Researcher: The target is a PIN domain-containing protein from Bacteroidota, and the binder is a nanobody.

The target sequence is MAKGYLIDTSAVIKYLNGTFPEKSLERLDRILDKESIVSFITEIELQVWNPPNAQDIEIYLQFIMGSTVLGIEESIIQETIRIRKNYNLKLPDALIAATAMVYKLTLVADNDKDFLRVPSLKYLNPKEV

The starting nanobody, numbered sequentially rather than by an antibody scheme, is EVQLVESGGGLVQPGGSLRLSCAASGFNFRGHVMSWVRQAPGKGLEWIGRITVGGRTFYNPSLKSLVTISRDNSKNTLYLQMNSLRAEDTATYYCATYSAGSEFGELAYWGQGTTVTVSS

Predicted complex (target, then binder):
């Protein structure tokens, strides 16, 4: 079975704008060449954030259209409740972590402070080699 | 110092083709996402497209069939191929990139532009 990655909102933005270090961009590029998977939270966040450059909205839409978007389901709700009770992540982060765990995906994000606190979460920061 | 210098503009007949170049210096070109933007006389800026470090491209939907963006990292050069040009494509064409220090940033570095005129 192929293993996959769930890409967090800020990681998507930094990839598309090129504001990660070069080796981080290369790693994300290899991941995204295989498959682009995001949460519905990321779908929402990319469209409600008002970026400084108006063209970025269209780029985010094109990225979403080329991605698999994972929705909410009961197993994700239950895992989110467990994560919130045990590790005190904010609700959007807990939902994203729960989605990655339910689908057995590695979460790609630049938020070590919150995500390293969740045991059993497979987590990759593109800045880390 | 970051420098972006566009070239290849000029007069072209309707239906013609043109390739613009953007020569980059003063930064690590290979590690930067690059964009093309244009401004028709008396009009605002219009986004053309973006190319990522790995060569993935995103285009303004109204221009997608007419343009192709490519890059040659060995020459530190960004390209814009334009085909089937129309009078409404008359504009100054700019290349641009995000600043290295901006997390979610703005296009911080722009070239001087090269002018394309589409006329009979």
């Amino acid at each position: 079975m192929a293993k996959g990655y769930l890409i967090d909102t800020s990681a998507v933005i930094k990839y598309l704008n090129g504001t990660f270090p070069e080796k981080s961009l290369e790693r994300l590029d290899r991941i995204l060449d295989k498959e682009s998977i995001v949460s519905f939270i990321t779908e929402i966040e990319l469209q409600v954030w008002n970026p400084p450059n108006a063209q970025d909205i269209e780029i985010y839409l094109q990225f979403i259209m080329g991605s698999t978007v994972l929705g909410i389901e009961e197993s994700i709700i239950q895992e989110t409740i467990r994560i919130r009770k045990n590790y005190n992540l904010k609700l959007p982060d807990a939902l994203i972590a729960a989605t990655a765990m339910v689908y057995k995906l590695t979460l790609v994000a630049d938020n070590d402070k919150d995500f390293l606190r969740v045991p059993s979460l497979k987590y990759l920061n593109p800045k880390e080699v | 110092e970051v420098q972006l210098v566009e070239s290849g503009g000029g007069l072209v007949q309707p239906g013609g083709s043109l390739r613009l170049s953007c020569a980059a210096s003063g930064f690590n070109f290979r590690g930067h996402v690059m964009s093309w933007v244009r401004q028709a006389p008396g009009k605002g800026l219009e986004w053309i497209g973006r190319i990522t470090v790995g060569g993935r491209t995103f285009y303004n939907p109204s221009l997608k069939s007419l343009v192709t963006i490519s890059r040659d990292n060995s020459k530190n050069t960004l390209y814009l191929q334009m085909n089937s040009l129309r009078a409404e494509d008359t504009a100054t064409y700019y290349c641009a990139t995000y600043s290295a220090g901006s997390e979610f940033g703005e296009l911080a570095y722009w070239g001087q532009g090269t002018t394309v005129t589409v006329s009979s």

What site does it cover?

Modeller: A mostly helical surface, where hydrophobic target residues such as Leu16, Ile59 and Phe63 lie among charged ones such as Lys14, Glu22 and Asp56. All three of the nanobody's CDR loops and part of its framework reach it. Every structure and outcome here is predicted, not measured.

Researcher: How does a candidate with the nanobody mutations Val53Leu and Glu106Ala fare?

Modeller: It is a large predicted loss. In CDR2, Leu53 rests against target Leu25, as valine does. In CDR3, Ala106 only grazes target Pro52 and Asn53, whereas glutamate lies against Pro52. Either mutation could be responsible.

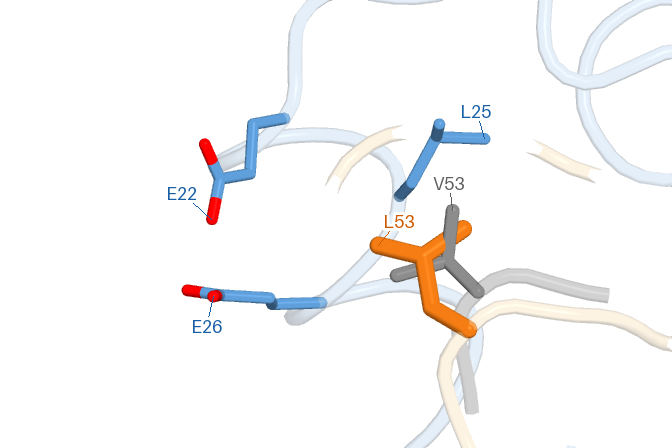
Val53Leu near target Glu22, Leu25 and Glu26, with the old side chain gray, the new one orange and target residues blue. The close-ups each come from a single predicted structure, whose polar contacts are dashed; the text follows the consensus of the predictions, so the two can differ.

Researcher: What about Gly54His in CDR2?

Modeller: Computed binding goes down sharply. Glycine just brushes target Asp29, and with histidine the nanobody cannot be placed reliably. There may be too little room for a ring. The starting sequence remains the best design so far.

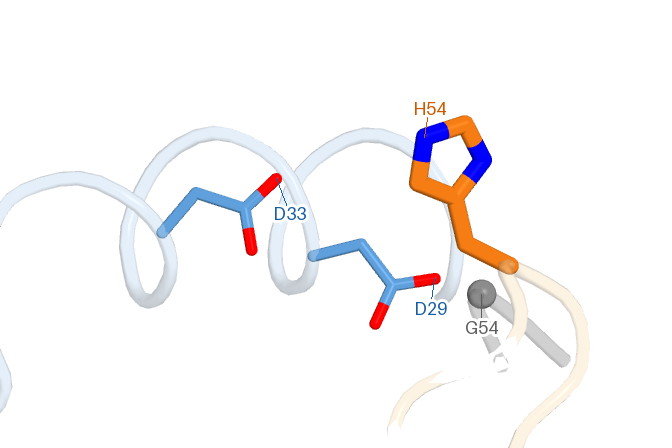
Gly54His near target Asp29 and Asp33.

Researcher: And Asn28Ser in CDR1 with Phe104Tyr in CDR3?

Modeller: Predicted binding is improved, and both carry forward. Ser28 keeps the hydrogen bond to target Glu22. Tyr104, like phenylalanine, nestles among target Ser10, Ile13, Lys14 and Trp49, with a backbone hydrogen bond to Asn17. These matching contacts explain neither the gain nor which mutation supplies it.

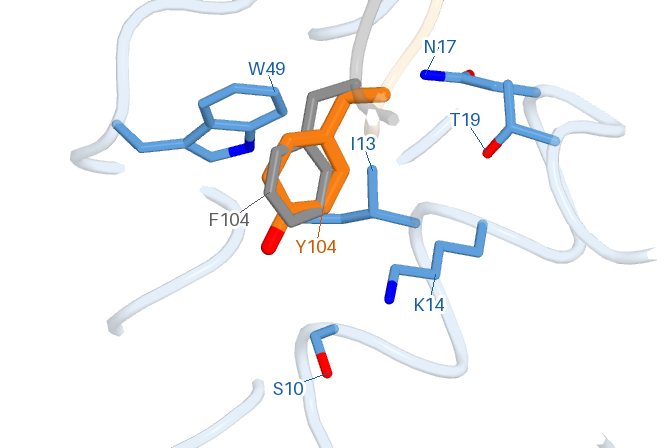
Phe104Tyr among target Ser10, Ile13, Lys14 and Trp49.

Researcher: On that design, what do Arg56Val and Gly105Met do?

Modeller: They bring a large predicted loss. Arg56, in CDR2, forms a salt bridge with target Asp33 and hydrogen bonds to Tyr15 and the Leu32 backbone. Gly105, in CDR3, skims target Thr19 and Pro52. Valine cannot make those polar links and methionine may crowd the loop, but this candidate has no dependable pose to confirm either idea.

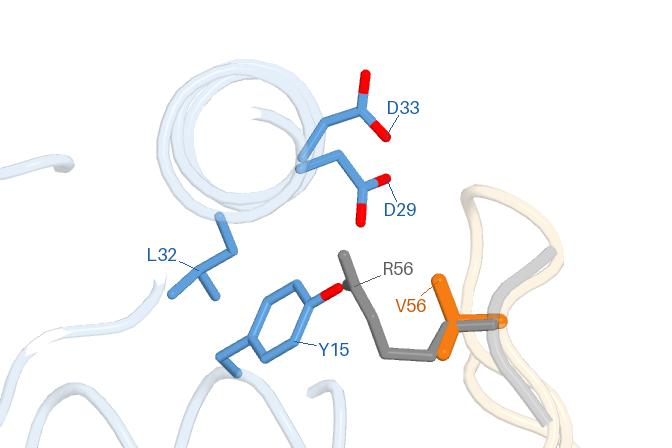
Arg56Val near target Tyr15, Leu32 and Asp33.

Researcher: What does Glu106Tyr do?

Modeller: Predicted binding is greatly reduced. Glutamate makes only glancing contact with target Pro52, and the tyrosine candidate finds no convincing position on the target. So faint an original contact does not explain the drop.

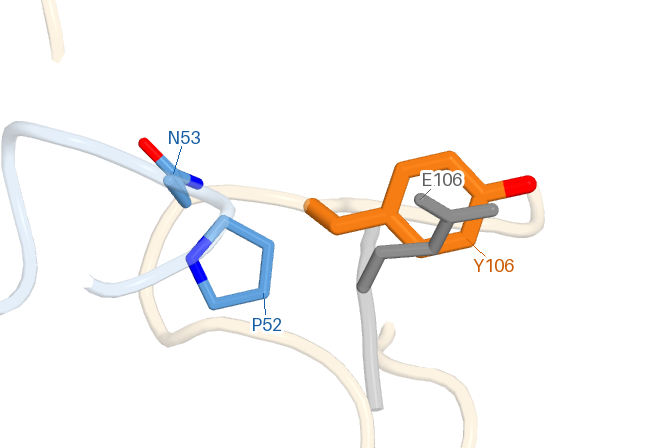
Glu106Tyr laid onto the earlier design's pose, beside target Pro52 and Asn53.

Researcher: How about Arg56Tyr?

Modeller: Computed binding goes down. Tyr56 hydrogen-bonds to target Asp33, but arginine's salt bridge and its contacts with target Tyr15 and Leu32 are gone. A backbone hydrogen bond gained between nanobody Gly105 and target Asn53 apparently does not compensate.

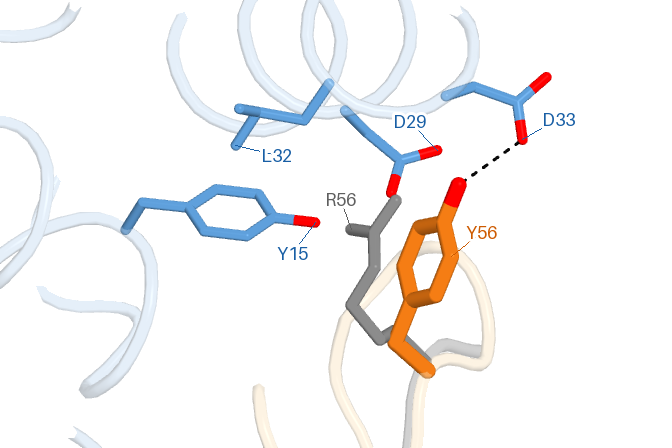
Arg56Tyr near target Tyr15, Leu32 and Asp33.

Researcher: And Arg56Tyr together with Glu103Ser in CDR3?

Modeller: That is a large predicted loss against the best design so far. Tyr56 again bonds to target Asp33. Ser103 keeps the backbone hydrogen bond to target Thr19 but gives up glutamate's packing and salt bridge with Lys14, while nanobody Tyr104 loses its bond to target Asn17. Since Arg56Tyr alone costs less, the charge pair with Lys14 probably matters.

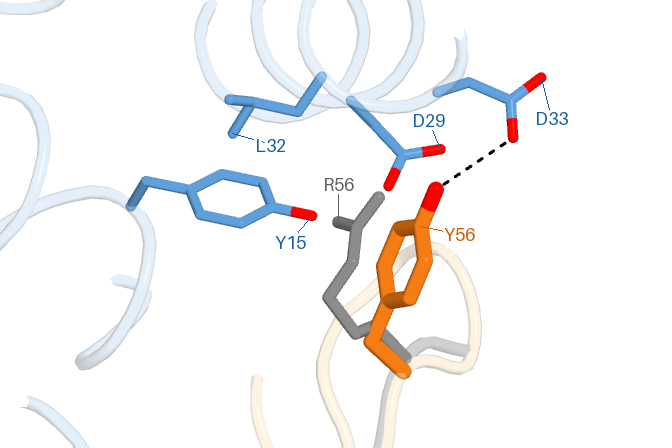
Arg56Tyr in the double mutant, near target Tyr15, Leu32 and Asp33.

Researcher: What happens with Thr52Lys in CDR2?

Modeller: Computed binding falls steeply. Threonine sits against target Tyr15, and lysine leaves the complex without a reliable arrangement. A long, charged side chain may be hard to accommodate beside that aromatic ring.

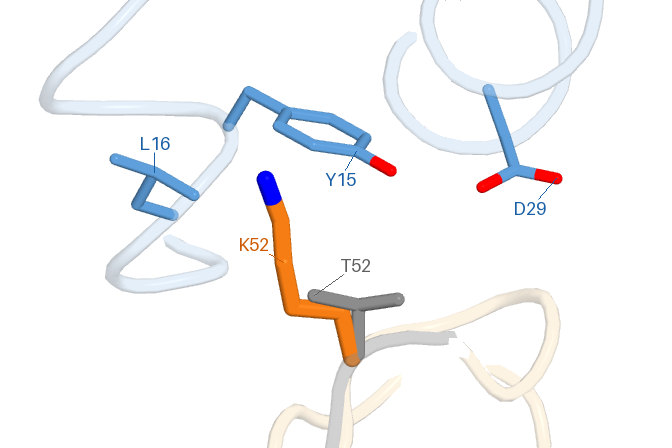
Thr52Lys laid onto the earlier design's pose, near target Tyr15, Leu16 and Asp29.

Researcher: What about Tyr104Trp with Gly105Ser?

Modeller: Predicted binding is reduced. Of tyrosine's target partners, tryptophan keeps only Trp49, and Ser105 makes no lasting contact. Nanobody Arg56 also loses its salt bridge, and Glu103 its bond to target Thr19. The bigger ring may fit poorly, though serine could also reshape the loop. The best design so far still carries only Asn28Ser and Phe104Tyr.

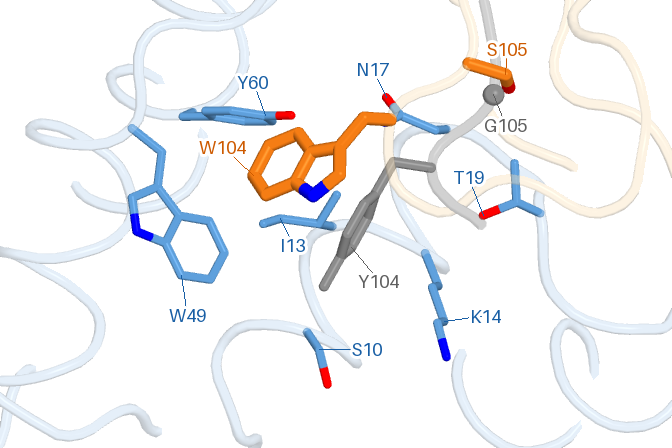
Tyr104Trp and Gly105Ser near target Ser10, Ile13, Lys14, Thr19 and Trp49.

Researcher: And Val53Thr with Glu106Tyr?

Modeller: The pair gives a predicted gain, and both are kept. Thr53 trades valine's packing against target Leu25 for a hydrogen bond to Asp29, and Tyr106 leans on target Pro52 more fully than glutamate, although nanobody Arg56 loses its salt bridge. Since Glu106Tyr alone is a large predicted loss, threonine makes the difference here, perhaps by anchoring CDR2 with a hydroxyl on a valine-sized side chain. Its effect without Tyr106 is unknown.

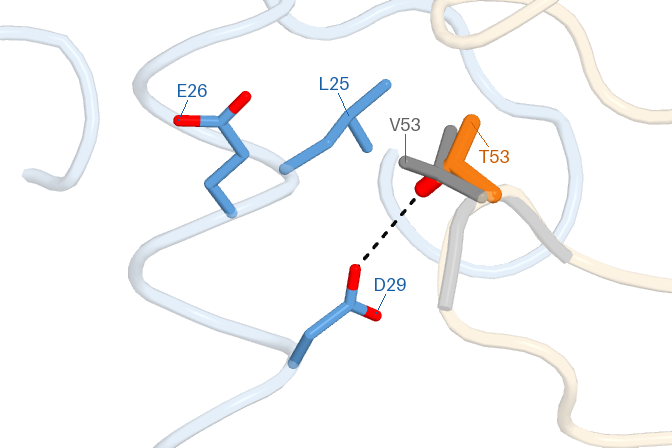
Val53Thr near target Leu25, Glu26 and Asp29.

Researcher: From there, what does Thr52Ile do?

Modeller: Computed binding goes up, making this the best design so far. Isoleucine keeps the contact with target Tyr15 and also reaches Leu16, while nanobody Arg56 loses its bond to the target's Leu32 backbone. This patch seems to suit a branched hydrophobic residue, which fits the lysine result too.

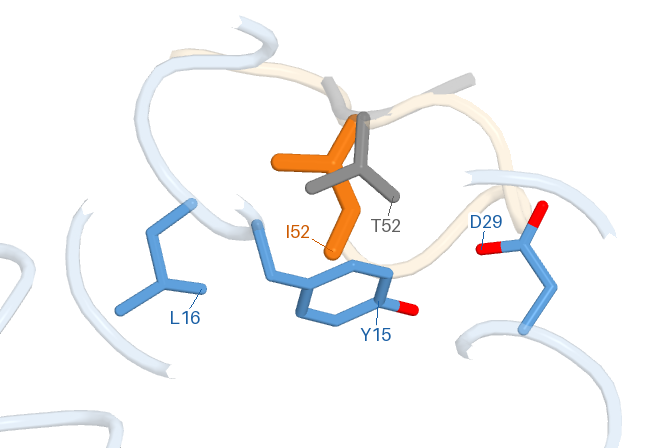
Thr52Ile near target Tyr15, Leu16 and Asp29.

Researcher: How do Thr53Ser and Tyr106His fare?

Modeller: They give a predicted loss. In the best design so far, Thr53 touches target Leu25 as well as bonding to Asp29, and serine keeps only the bond. Tyr106 now lies against target Asn17, Thr19 and Asn53, whereas histidine hardly reaches Asn53. Both mutations shed packing, so either could contribute.

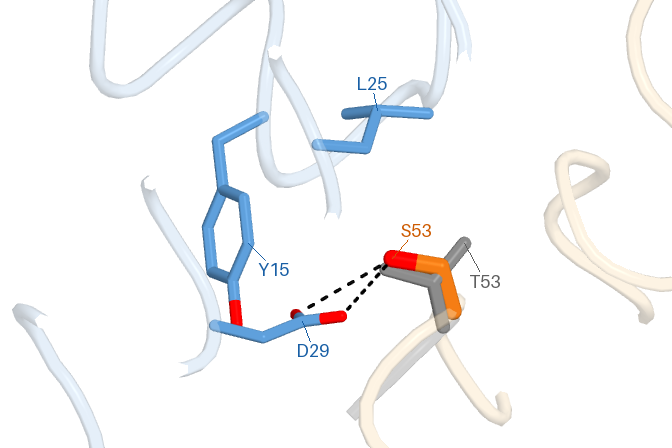
Thr53Ser near target Tyr15, Leu25 and Asp29.

Researcher: What about Phe58Asn in CDR2?

Modeller: Predicted binding is much reduced. Phenylalanine fits against target Leu16, Ile59, Gln62 and Phe63, and no trustworthy pose emerges with asparagine. A small polar amide probably cannot cover this largely hydrophobic patch.

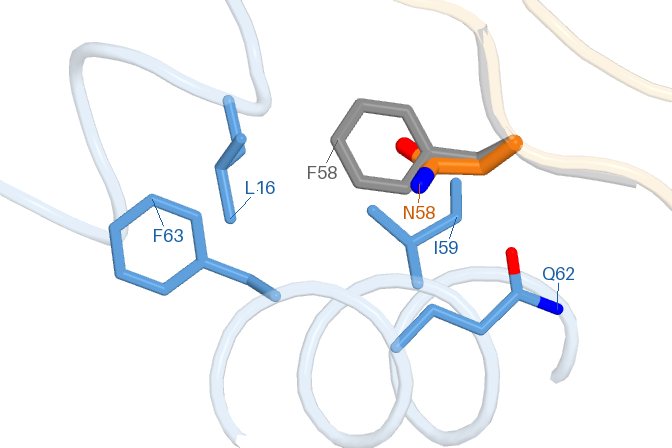
Phe58Asn laid onto the earlier design's pose, among target Leu16, Ile59, Gln62 and Phe63.

Researcher: And Ser28Lys with Val33Asn, both in CDR1?

Modeller: The result is a large predicted loss. Lys28 replaces the hydrogen bond to target Glu22 with a salt bridge. Asn33 exchanges packing against target Asn17 and Gly18 for a bond to the Leu16 backbone. Nanobody Arg50 loses its bond to target Asn17, and Ile52 its contact with target Leu16. The new polar links may not repay the lost fit, but neither mutation is tested alone, and neither is kept.

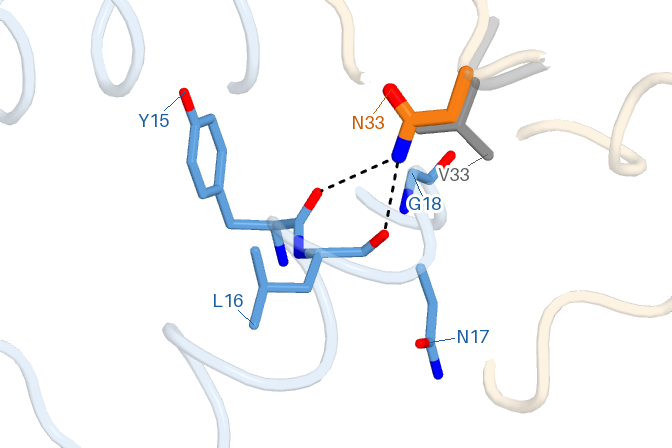
Val33Asn near target Tyr15, Leu16, Asn17 and Gly18.

Researcher: What does Gly101Asp in CDR3 do?

Modeller: Predicted binding is improved, and the mutation stays. Neither glycine nor aspartate holds a steady contact with the target, so the contacts do not explain it. Nanobody Arg50 and Ile52 lose the same links as in the previous candidate, suggesting those are dispensable.

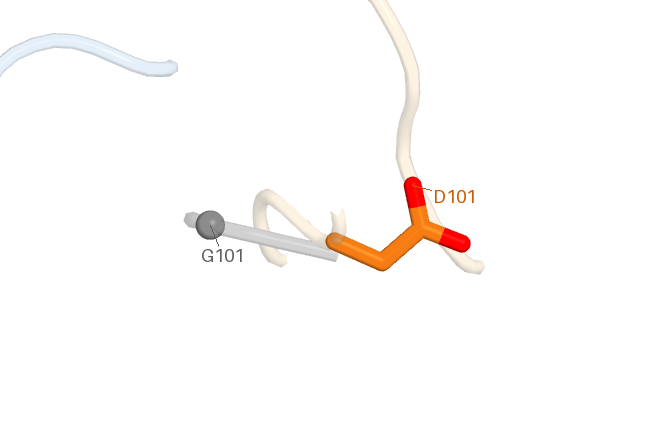
Gly101Asp, with no target residue close enough to be drawn.

Researcher: Which design is best overall?

Modeller: The one combining Asn28Ser, Thr52Ile, Val53Thr, Gly101Asp, Phe104Tyr and Glu106Tyr. It shows a large predicted gain over the start, with a confidently modelled interface.

Its sequence is EVQLVESGGGLVQPGGSLRLSCAASGFSFRGHVMSWVRQAPGKGLEWIGRIITGGRTFYNPSLKSLVTISRDNSKNTLYLQMNSLRAEDTATYYCATYSADSEYGYLAYWGQGTTVTVSS

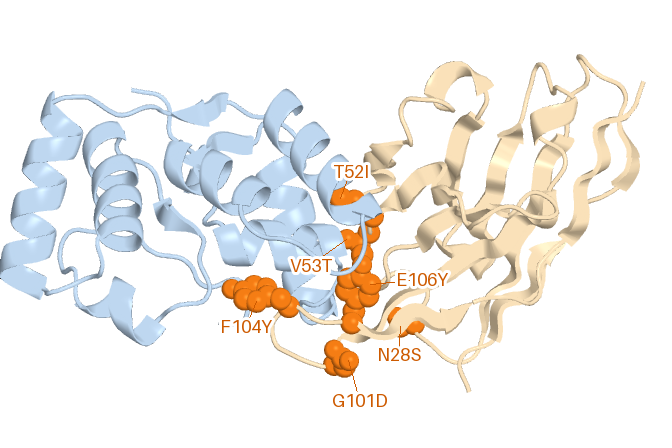
The final complex, with the target pale blue, the nanobody pale orange and side chains that differ from the start as orange spheres.

Researcher: So what does this target want from a binder?

Modeller: In CDR2, the predictions favor an aromatic ring at 58 over target Leu16, Ile59 and Phe63, a branched hydrophobic residue at 52 against target Tyr15, and threonine at 53, which reaches both target Leu25 and Asp29.

In CDR3, they favor an acid at 103 opposite target Lys14, tyrosine at 104 by target Ile13 and Trp49, and aspartate at 101 for no visible reason. Tyr106 ends up against target Asn17 and Asp56, but is favored only alongside Thr53.

The nanobody's Ser28 and Val33 supply the CDR1 contacts. Its Trp47 lies against target Gln55, Glu58 and Ile59, and its Arg50 pairs with target Asp56, though neither position is varied.

The predictions disfavor histidine at 54, lysine at 52 and asparagine at 58, and, less certainly because they come in pairs, tryptophan at 104, asparagine at 33 and replacements for Gly105. Candidates replacing Arg56 also lose computed binding, although that residue drops out of the final interface. Overall, they favor polar links that come with close packing, and an extra salt bridge is no guarantee of a predicted gain.